Designing a minibinder for a TIGR02647 family protein

The target is a TIGR02647 family protein with this sequence: MSYTPELVAELEILVLFPLDSTKEGLKVHQTAAPTAIAAAKRLHAKGLIDQPDGGYLTSLGRDAAEQAQTLLTILTTATTKEAA

The binder starts as: SRVMRVARRVRRYRRRERLPVRVIDAVTVMVPGPGGMRPRFVFTLQQADGAVLDFFSDDVNDEAASERRLIRAAERLA

Backbone model:
Amino acid sequence: MSYTPELVAELEILVLFPLDSTKEGLKVHQTAAPTAIAAAKRLHAKGLIDQPDGGYLTSLGRDAAEQAQTLLTILTTATTKEAA
Amino acid sequence: SRVMRVARRVRRYRRRERLPVRVIDAVTVMVPGPGGMRPRFVFTLQQADGAVLDFFSDDVNDEAASERRLIRAAERLA
Repeated sequence: MSYTPELVAELEILVLFPLDSTKEGLKVHQTAAPTAIAAAKRLHAKGLIDQPDGGYLTSLGRDAAEQAQTLLTILTTATTKEAA
Repeated sequence: SRVMRVARRVRRYRRRERLPVRVIDAVTVMVPGPGGMRPRFVFTLQQADGAVLDFFSDDVNDEAASERRLIRAAERLA
């Protein structure tokens, strides 16, 4: 299993969602890059967001967004830890 | 009147130019909900790399609270 460019685009959208409120969300603007627009559609098809262009995170989408942010933090910290 | 609300909010957000992203539009729209049509704040944000997103909030009871959430969202996207 590897992070394809398509999966990376989906992760980049997931990490943008607000995680401290259930009443806030986001949508990819119609003028965004075609890759971001397509990634939002794939996230919706996977049941992670409630609209094809964004909306709210679903329960599964919130779990994915939290894990995506944690994973990115771990990967960047692990590189820094080697220098210590 | 929607155009006038957008113009007013853009001027207000320009005075907060220290936000890590730029707010380029702010409107209230009506969207379907469980009890019928309901208001939703929608804020259009531009990140430093030029990417454009609509941040929205359905907590519309207090305009000042919604503005504070917009500021927090803009800081989060920086």

All structures and binding outcomes here are predictions, with no measurements behind them.

Binder D54 pairs with the backbone of target K27 and rests against H29. Could D54Y give a tighter hold? No, the predicted hold is looser. No reliable pose emerges, so contacts cannot explain the loss.

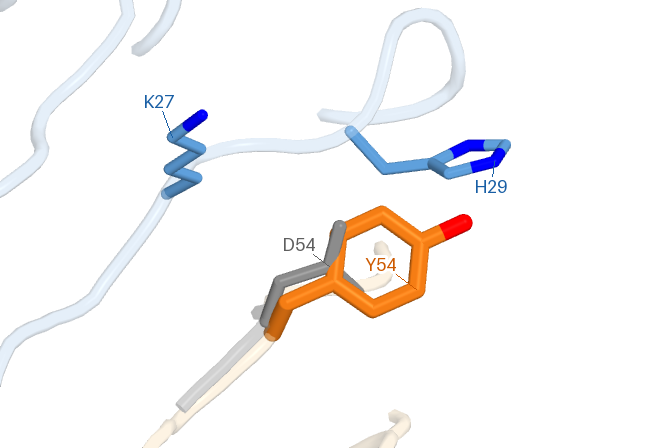
D54Y beside target K27 and H29, with the old side chain gray, the new one orange and target residues blue. Dashes in these pictures mark polar contacts in a single prediction; some don't hold up in repeat predictions, and the text doesn't count them.

Binder R69, on the second helix, forms a salt bridge with target E24. Does R69Y leave affinity intact? Predicted affinity actually increases greatly, and the swap is kept. The tyrosine lies against target P18, E24 and G25 and hydrogen-bonds to the G25 backbone, while binder F55 shifts onto target L16 and L26. A ring with a polar tip seems to suit this patch better than a charge pair.

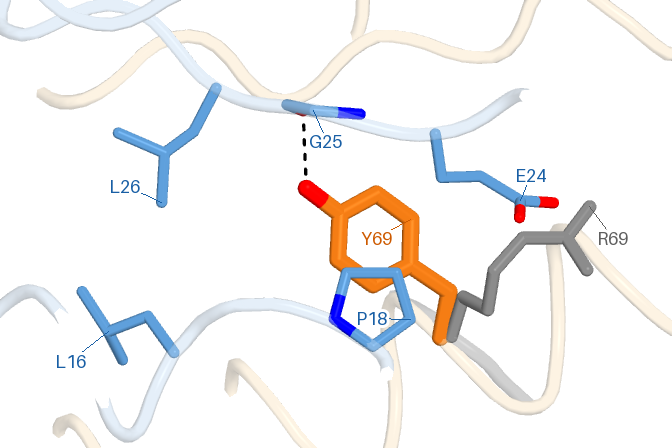
R69Y near target P18, E24 and G25, with the old binder overlaid on the new pose.

On the binder's third strand, L53 touches target V28, F55 meets target L16 and L26, and F56 covers target G25, L26, G55 and Y56. Is combining L53R, F55I and F56Q enhancing, reducing or neutral? It is predicted to be strongly affinity-reducing. The pose is uncertain; lost hydrophobic packing is plausible, but no single swap can be blamed.

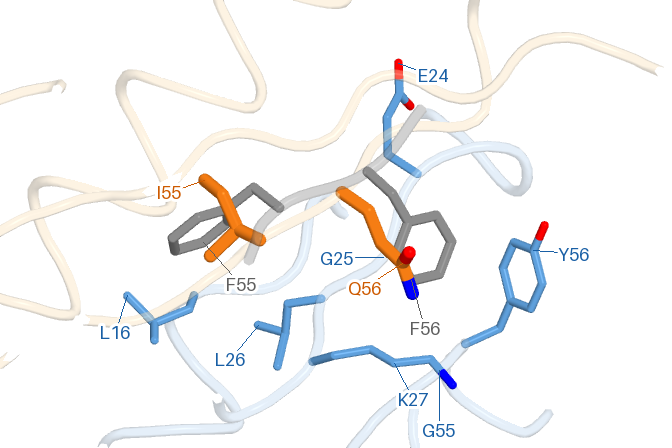
F56Q and F55I overlaid on the earlier pose, near target L16, G25, L26 and Y56.

Binder F56 and Y69 both contact target G25, and binder S57 hydrogen-bonds to target E24. How does affinity change with F56H, S57Q and Y69W? Predicted affinity falls steeply. The tryptophan keeps the tyrosine's packing partners, but the glutamine loses the E24 bond and the histidine misses target L26, G55 and Y56. Either loss may contribute.

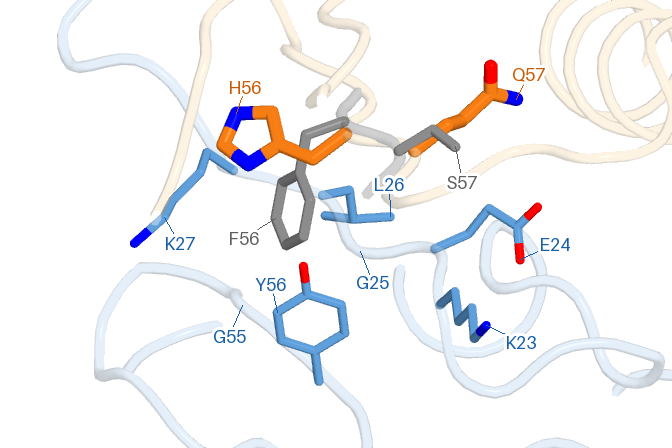
F56H and S57Q near target E24, G25, K27 and Y56.

Binder A51, on the third strand, only grazes target T31, A32 and A33. Does the A51S variant bind more tightly than the best design so far? Yes, it is predicted to, and the swap stays. Serine settles against target A32. A small polar group may suit this loop, though it gains no hydrogen bond to the target.

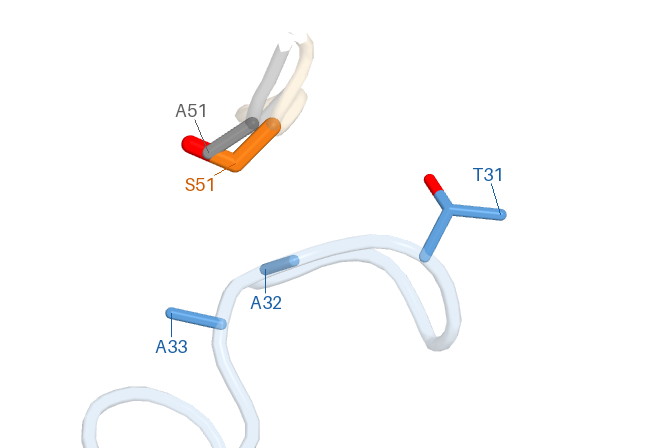
A51S beside target T31, A32 and A33.

Binder V52 pairs with the backbone of target H29, binder S66 skims target E24, and binder I24 has no lasting target contact. Do I24V, V52E and S66T improve binding? Yes, an improvement is predicted, and all three carry forward. E52 bonds to target T31, both backbone to backbone and through a further hydrogen bond, and binder S51 reaches target A33. This grip on the loop may explain the gain, though the step does not isolate it.

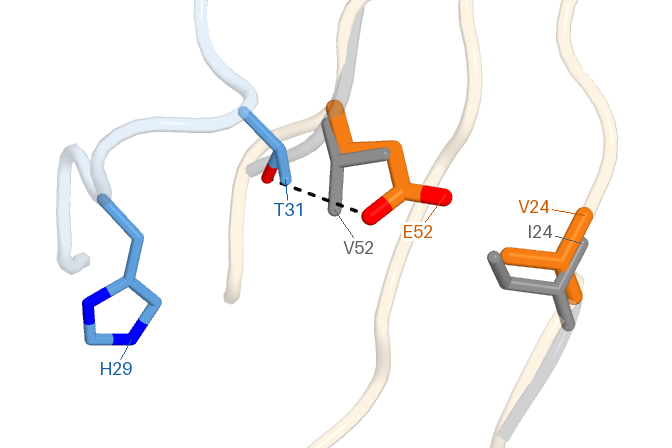
V52E and I24V, with target H29 and T31.

Binder Y69 lies across target P18, E24 and G25. Could Y69S tighten the hold? No, the modelled hold is much looser. Serine hydrogen-bonds to target E24, which apparently cannot replace the ring's packing and its bond to G25.

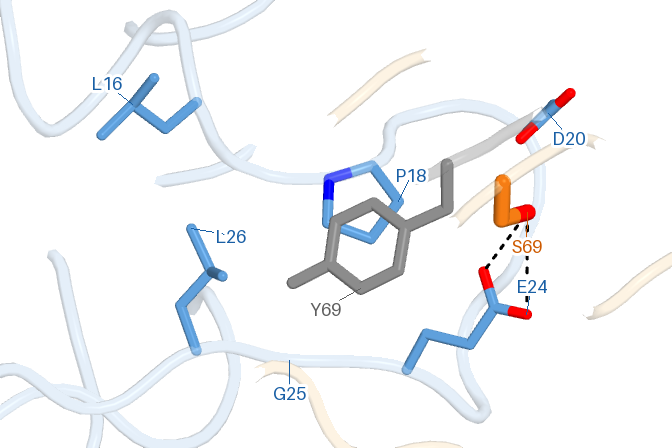
Y69S near target P18, E24 and G25.

Binder L53 leans on target V28. Does affinity survive L53Q? No, computed affinity drops sharply. Glutamine only brushes that surface, and binder E52 loses its bonds to target T31. A hydrophobic side chain here probably helps seat the strand.

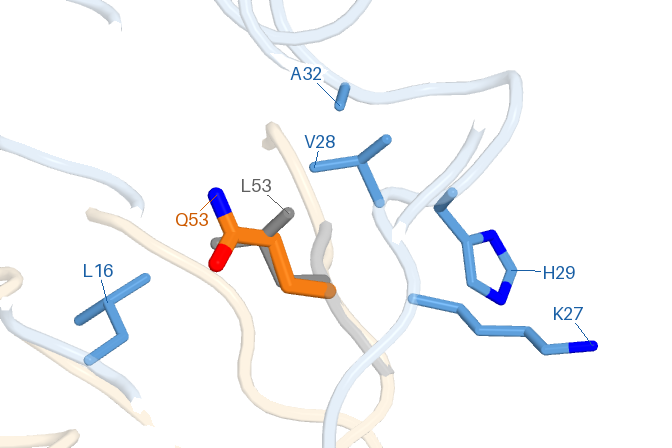
L53Q near target L16, K27, V28 and H29.

Binder A65, on the second helix, hardly reaches target E24. Is A65N enhancing, reducing or neutral? It is affinity-reducing in the prediction. Asparagine hydrogen-bonds to target E24, but binder D59 now sits near that same acid, so repulsion may outweigh the bond.

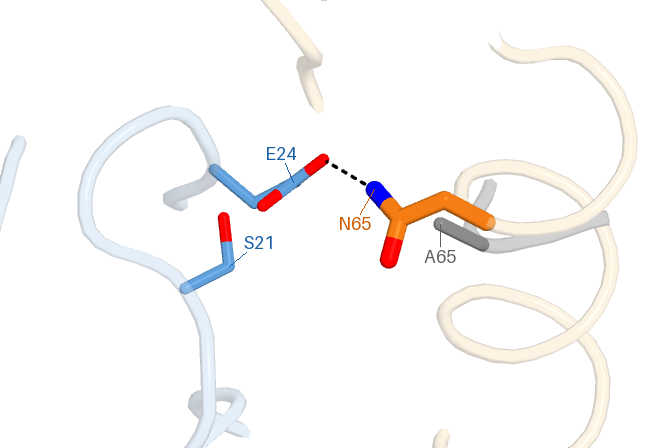
A65N beside target S21 and E24.

Binder S51 rests on target A32 and A33. What does the reverse swap, S51A, do to affinity? Predicted affinity falls a long way. Alanine keeps only A32, and binder E52 loses its backbone bond to target T31, suggesting that serine helps position its neighbor.

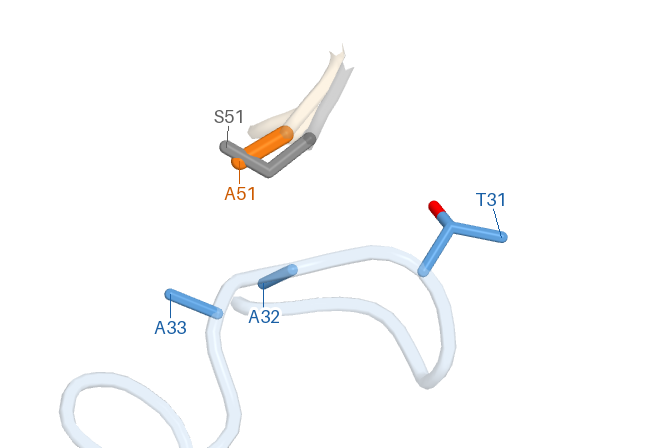
S51A beside target T31, A32 and A33.

Binder A73, on the second helix, makes faint contact with target L16. Does the A73I variant bind more tightly than the best design so far? No, predicted binding is much weaker. Isoleucine presses on L16, but binder Y69 loses its packing against target G25. The added bulk may displace the helix.

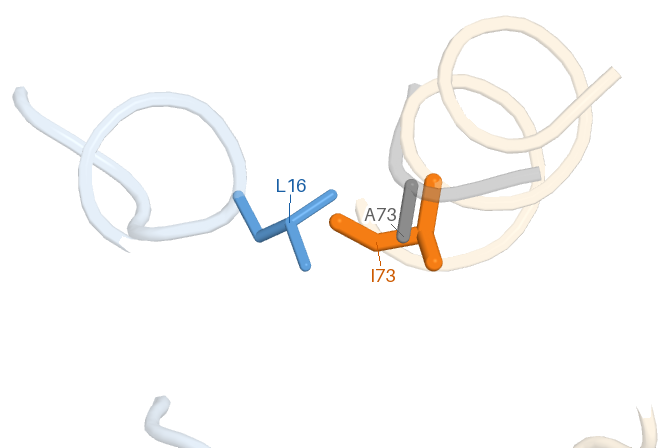
A73I beside target L16.

Binder E52 both hydrogen-bonds to and lies against target T31. Is E52D an improvement? No, it is a large predicted regression. Aspartate scarcely meets target T31 and A32. Since the charge is unchanged, the shorter reach is the likely problem.

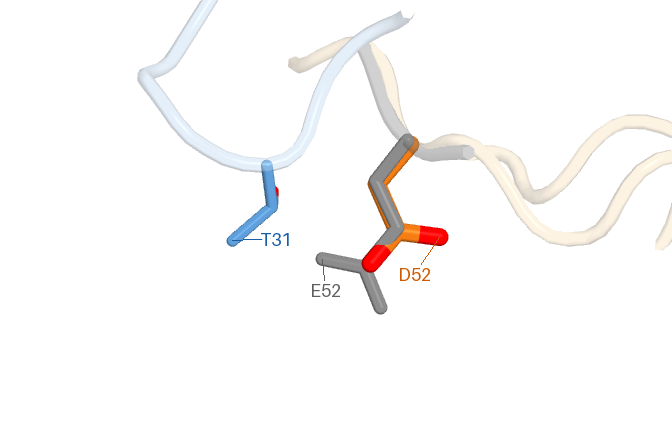
E52D beside target T31.

Binder E52 holds target T31, while binder loop residues D58 and D59 touch target K23, with D58 also bonding to target Y56. Could E52M, D58T and D59L give a tighter hold? No, a far looser one is expected. Methionine pairs with target H29 instead of T31, threonine loses the Y56 bond, and leucine touches target K23 and E24. The lost polar contacts may share responsibility.

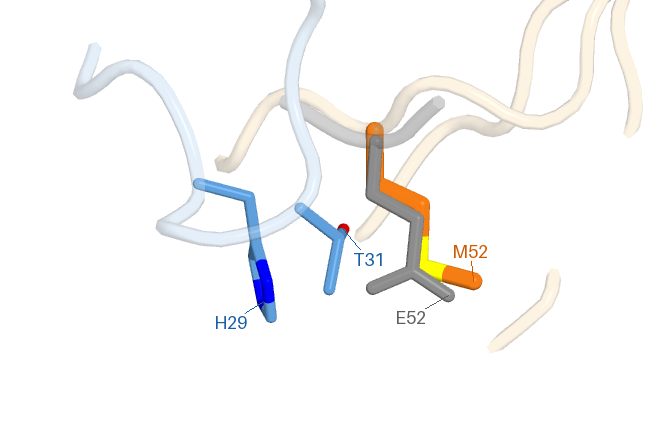
E52M beside target H29 and T31.

With binder E52 bonded to target T31, does E52A leave affinity intact? No, predicted affinity drops. Alanine pairs with the backbone of target H29, as valine and methionine do, suggesting that the glutamate side chain helps secure the pairing with T31.

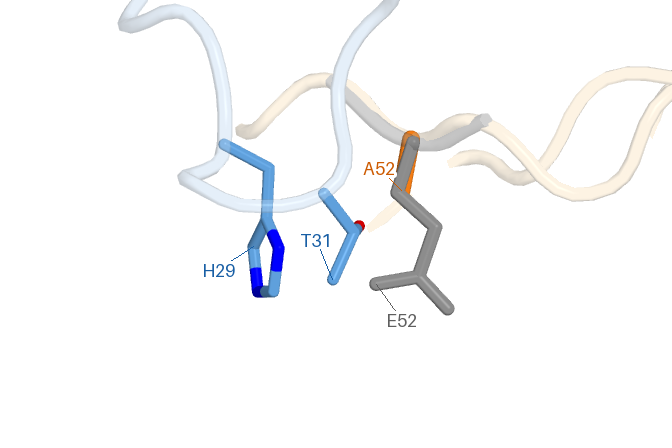
E52A beside target H29 and T31.

Binder S51 touches target A32 and A33, binder L53 meets target V28, and binder F56 spans target E24 through K27, G55 and Y56. Is combining S51N, L53W and F56Q enhancing, reducing or neutral? It is computed to be strongly affinity-reducing. Asparagine bonds to the backbone of target A33, and tryptophan adds target I13, L16, L26 and A36. Glutamine bonds to target Y56 but packs only against G25, and binder E52 leaves target T31. The losses seem to outweigh the gains.

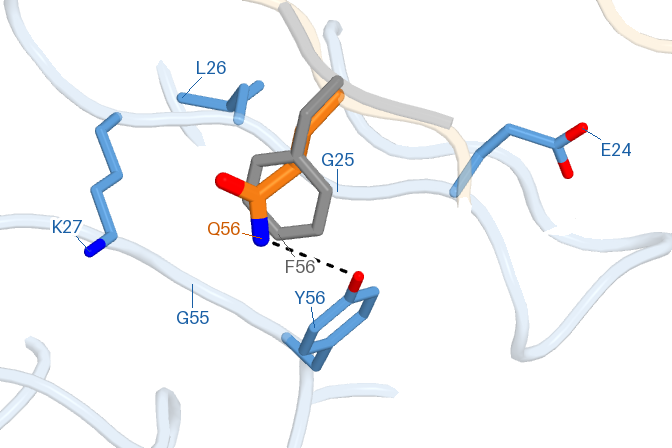
F56Q near target G25, L26, G55 and Y56.

Binder S57, on the third strand, now only skims target K23 and E24. How does S57F change affinity? Predicted affinity falls heavily. The ring lands on target E24, while binder Y69 loses its bond and packing with target G25. The two rings may compete for room.

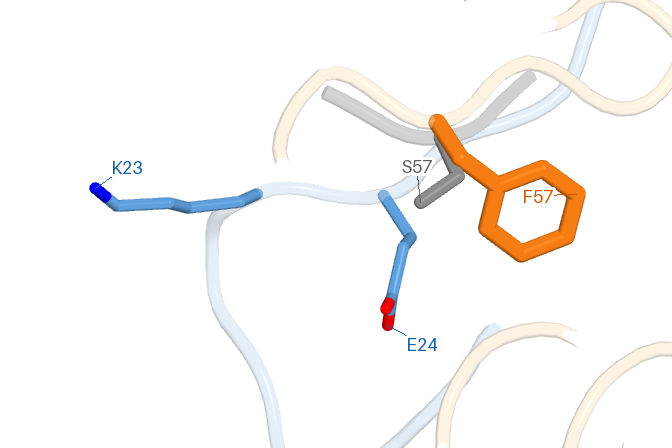
S57F beside target K23 and E24.

Binder R76, on the second helix, lies along target L16 and L72. Does the R76Y variant bind more tightly than the best design so far? No, modelled binding is weaker. Tyrosine meets target V15, Q69 and L72 but leaves L16. A flexible side chain may fit these helices better.

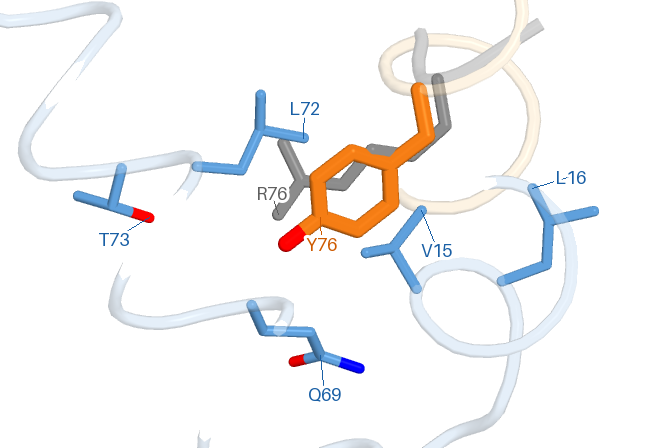
R76Y near target V15, L16, Q69 and L72.

Binder F56 bridges the target's E24 to K27 strand and its G55 and Y56 loop. Is F56Y an improvement? No, a large regression is predicted. The new residue keeps target G25, L26 and K27 but loses E24 and that loop, so the site probably accommodates the added hydroxyl poorly.

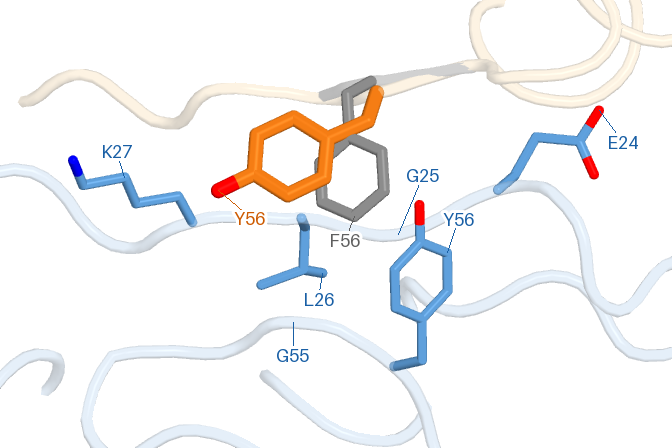
F56Y near target E24 through K27, G55 and Y56.

Binder E52 holds target T31, binder D58 bonds to target K23 and Y56, and binder R76 touches target L16 and L72. Could E52K, D58S and R76M tighten the hold? No, the predicted hold is much looser. Lysine pairs with target H29, serine keeps only the backbone bond to target K23, and methionine moves to target V15. Any of these shifts could contribute.

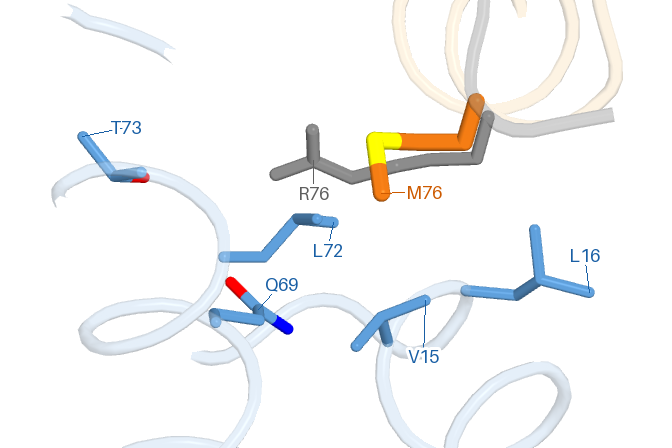
R76M near target V15, L16 and L72.

The best design overall carries I24V, A51S, V52E, S66T and R69Y, and is predicted to bind far better than the start, with a confidently modelled interface: SRVMRVARRVRRYRRRERLPVRVVDAVTVMVPGPGGMRPRFVFTLQQADGSELDFFSDDVNDEAATERYLIRAAERLA

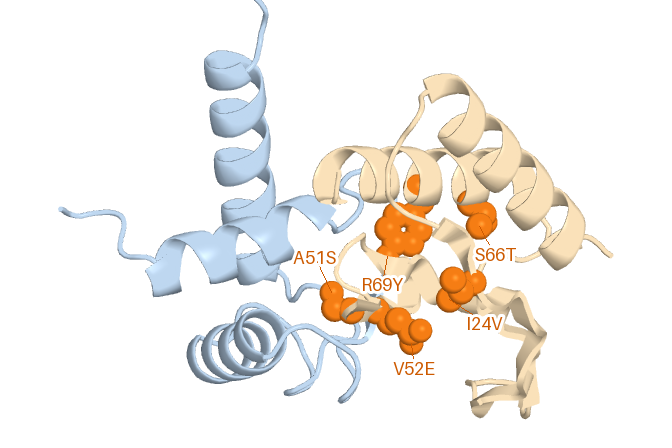
The final complex, with the target pale blue, the binder pale orange and changed side chains as orange spheres.

The predictions favor a binder strand and adjoining loop that pair with the target backbone at K23, G25, K27 and T31. Along that strand, they prefer a small polar serine at 51, glutamate's reach at 52, hydrophobic side chains at 53 and 55, and phenylalanine at 56, where even an extra hydroxyl is costly. Binder D54 and D58 supply hydrogen bonds to target H29 and Y56. On the binder's helix, the preference is for tyrosine at 69, covering target P18, E24 and G25, and a long, flexible arginine at 76. Support for binder positions 55 and 58 is less direct, since neither is swapped alone.

The predictions argue against extra bulk at binder positions 54, 57 and 73, asparagine at 65, a shorter side chain at 52, and polar replacements at 53 and 56. A new contact tends not to pay when it loosens the modelled grip on target G25 or T31.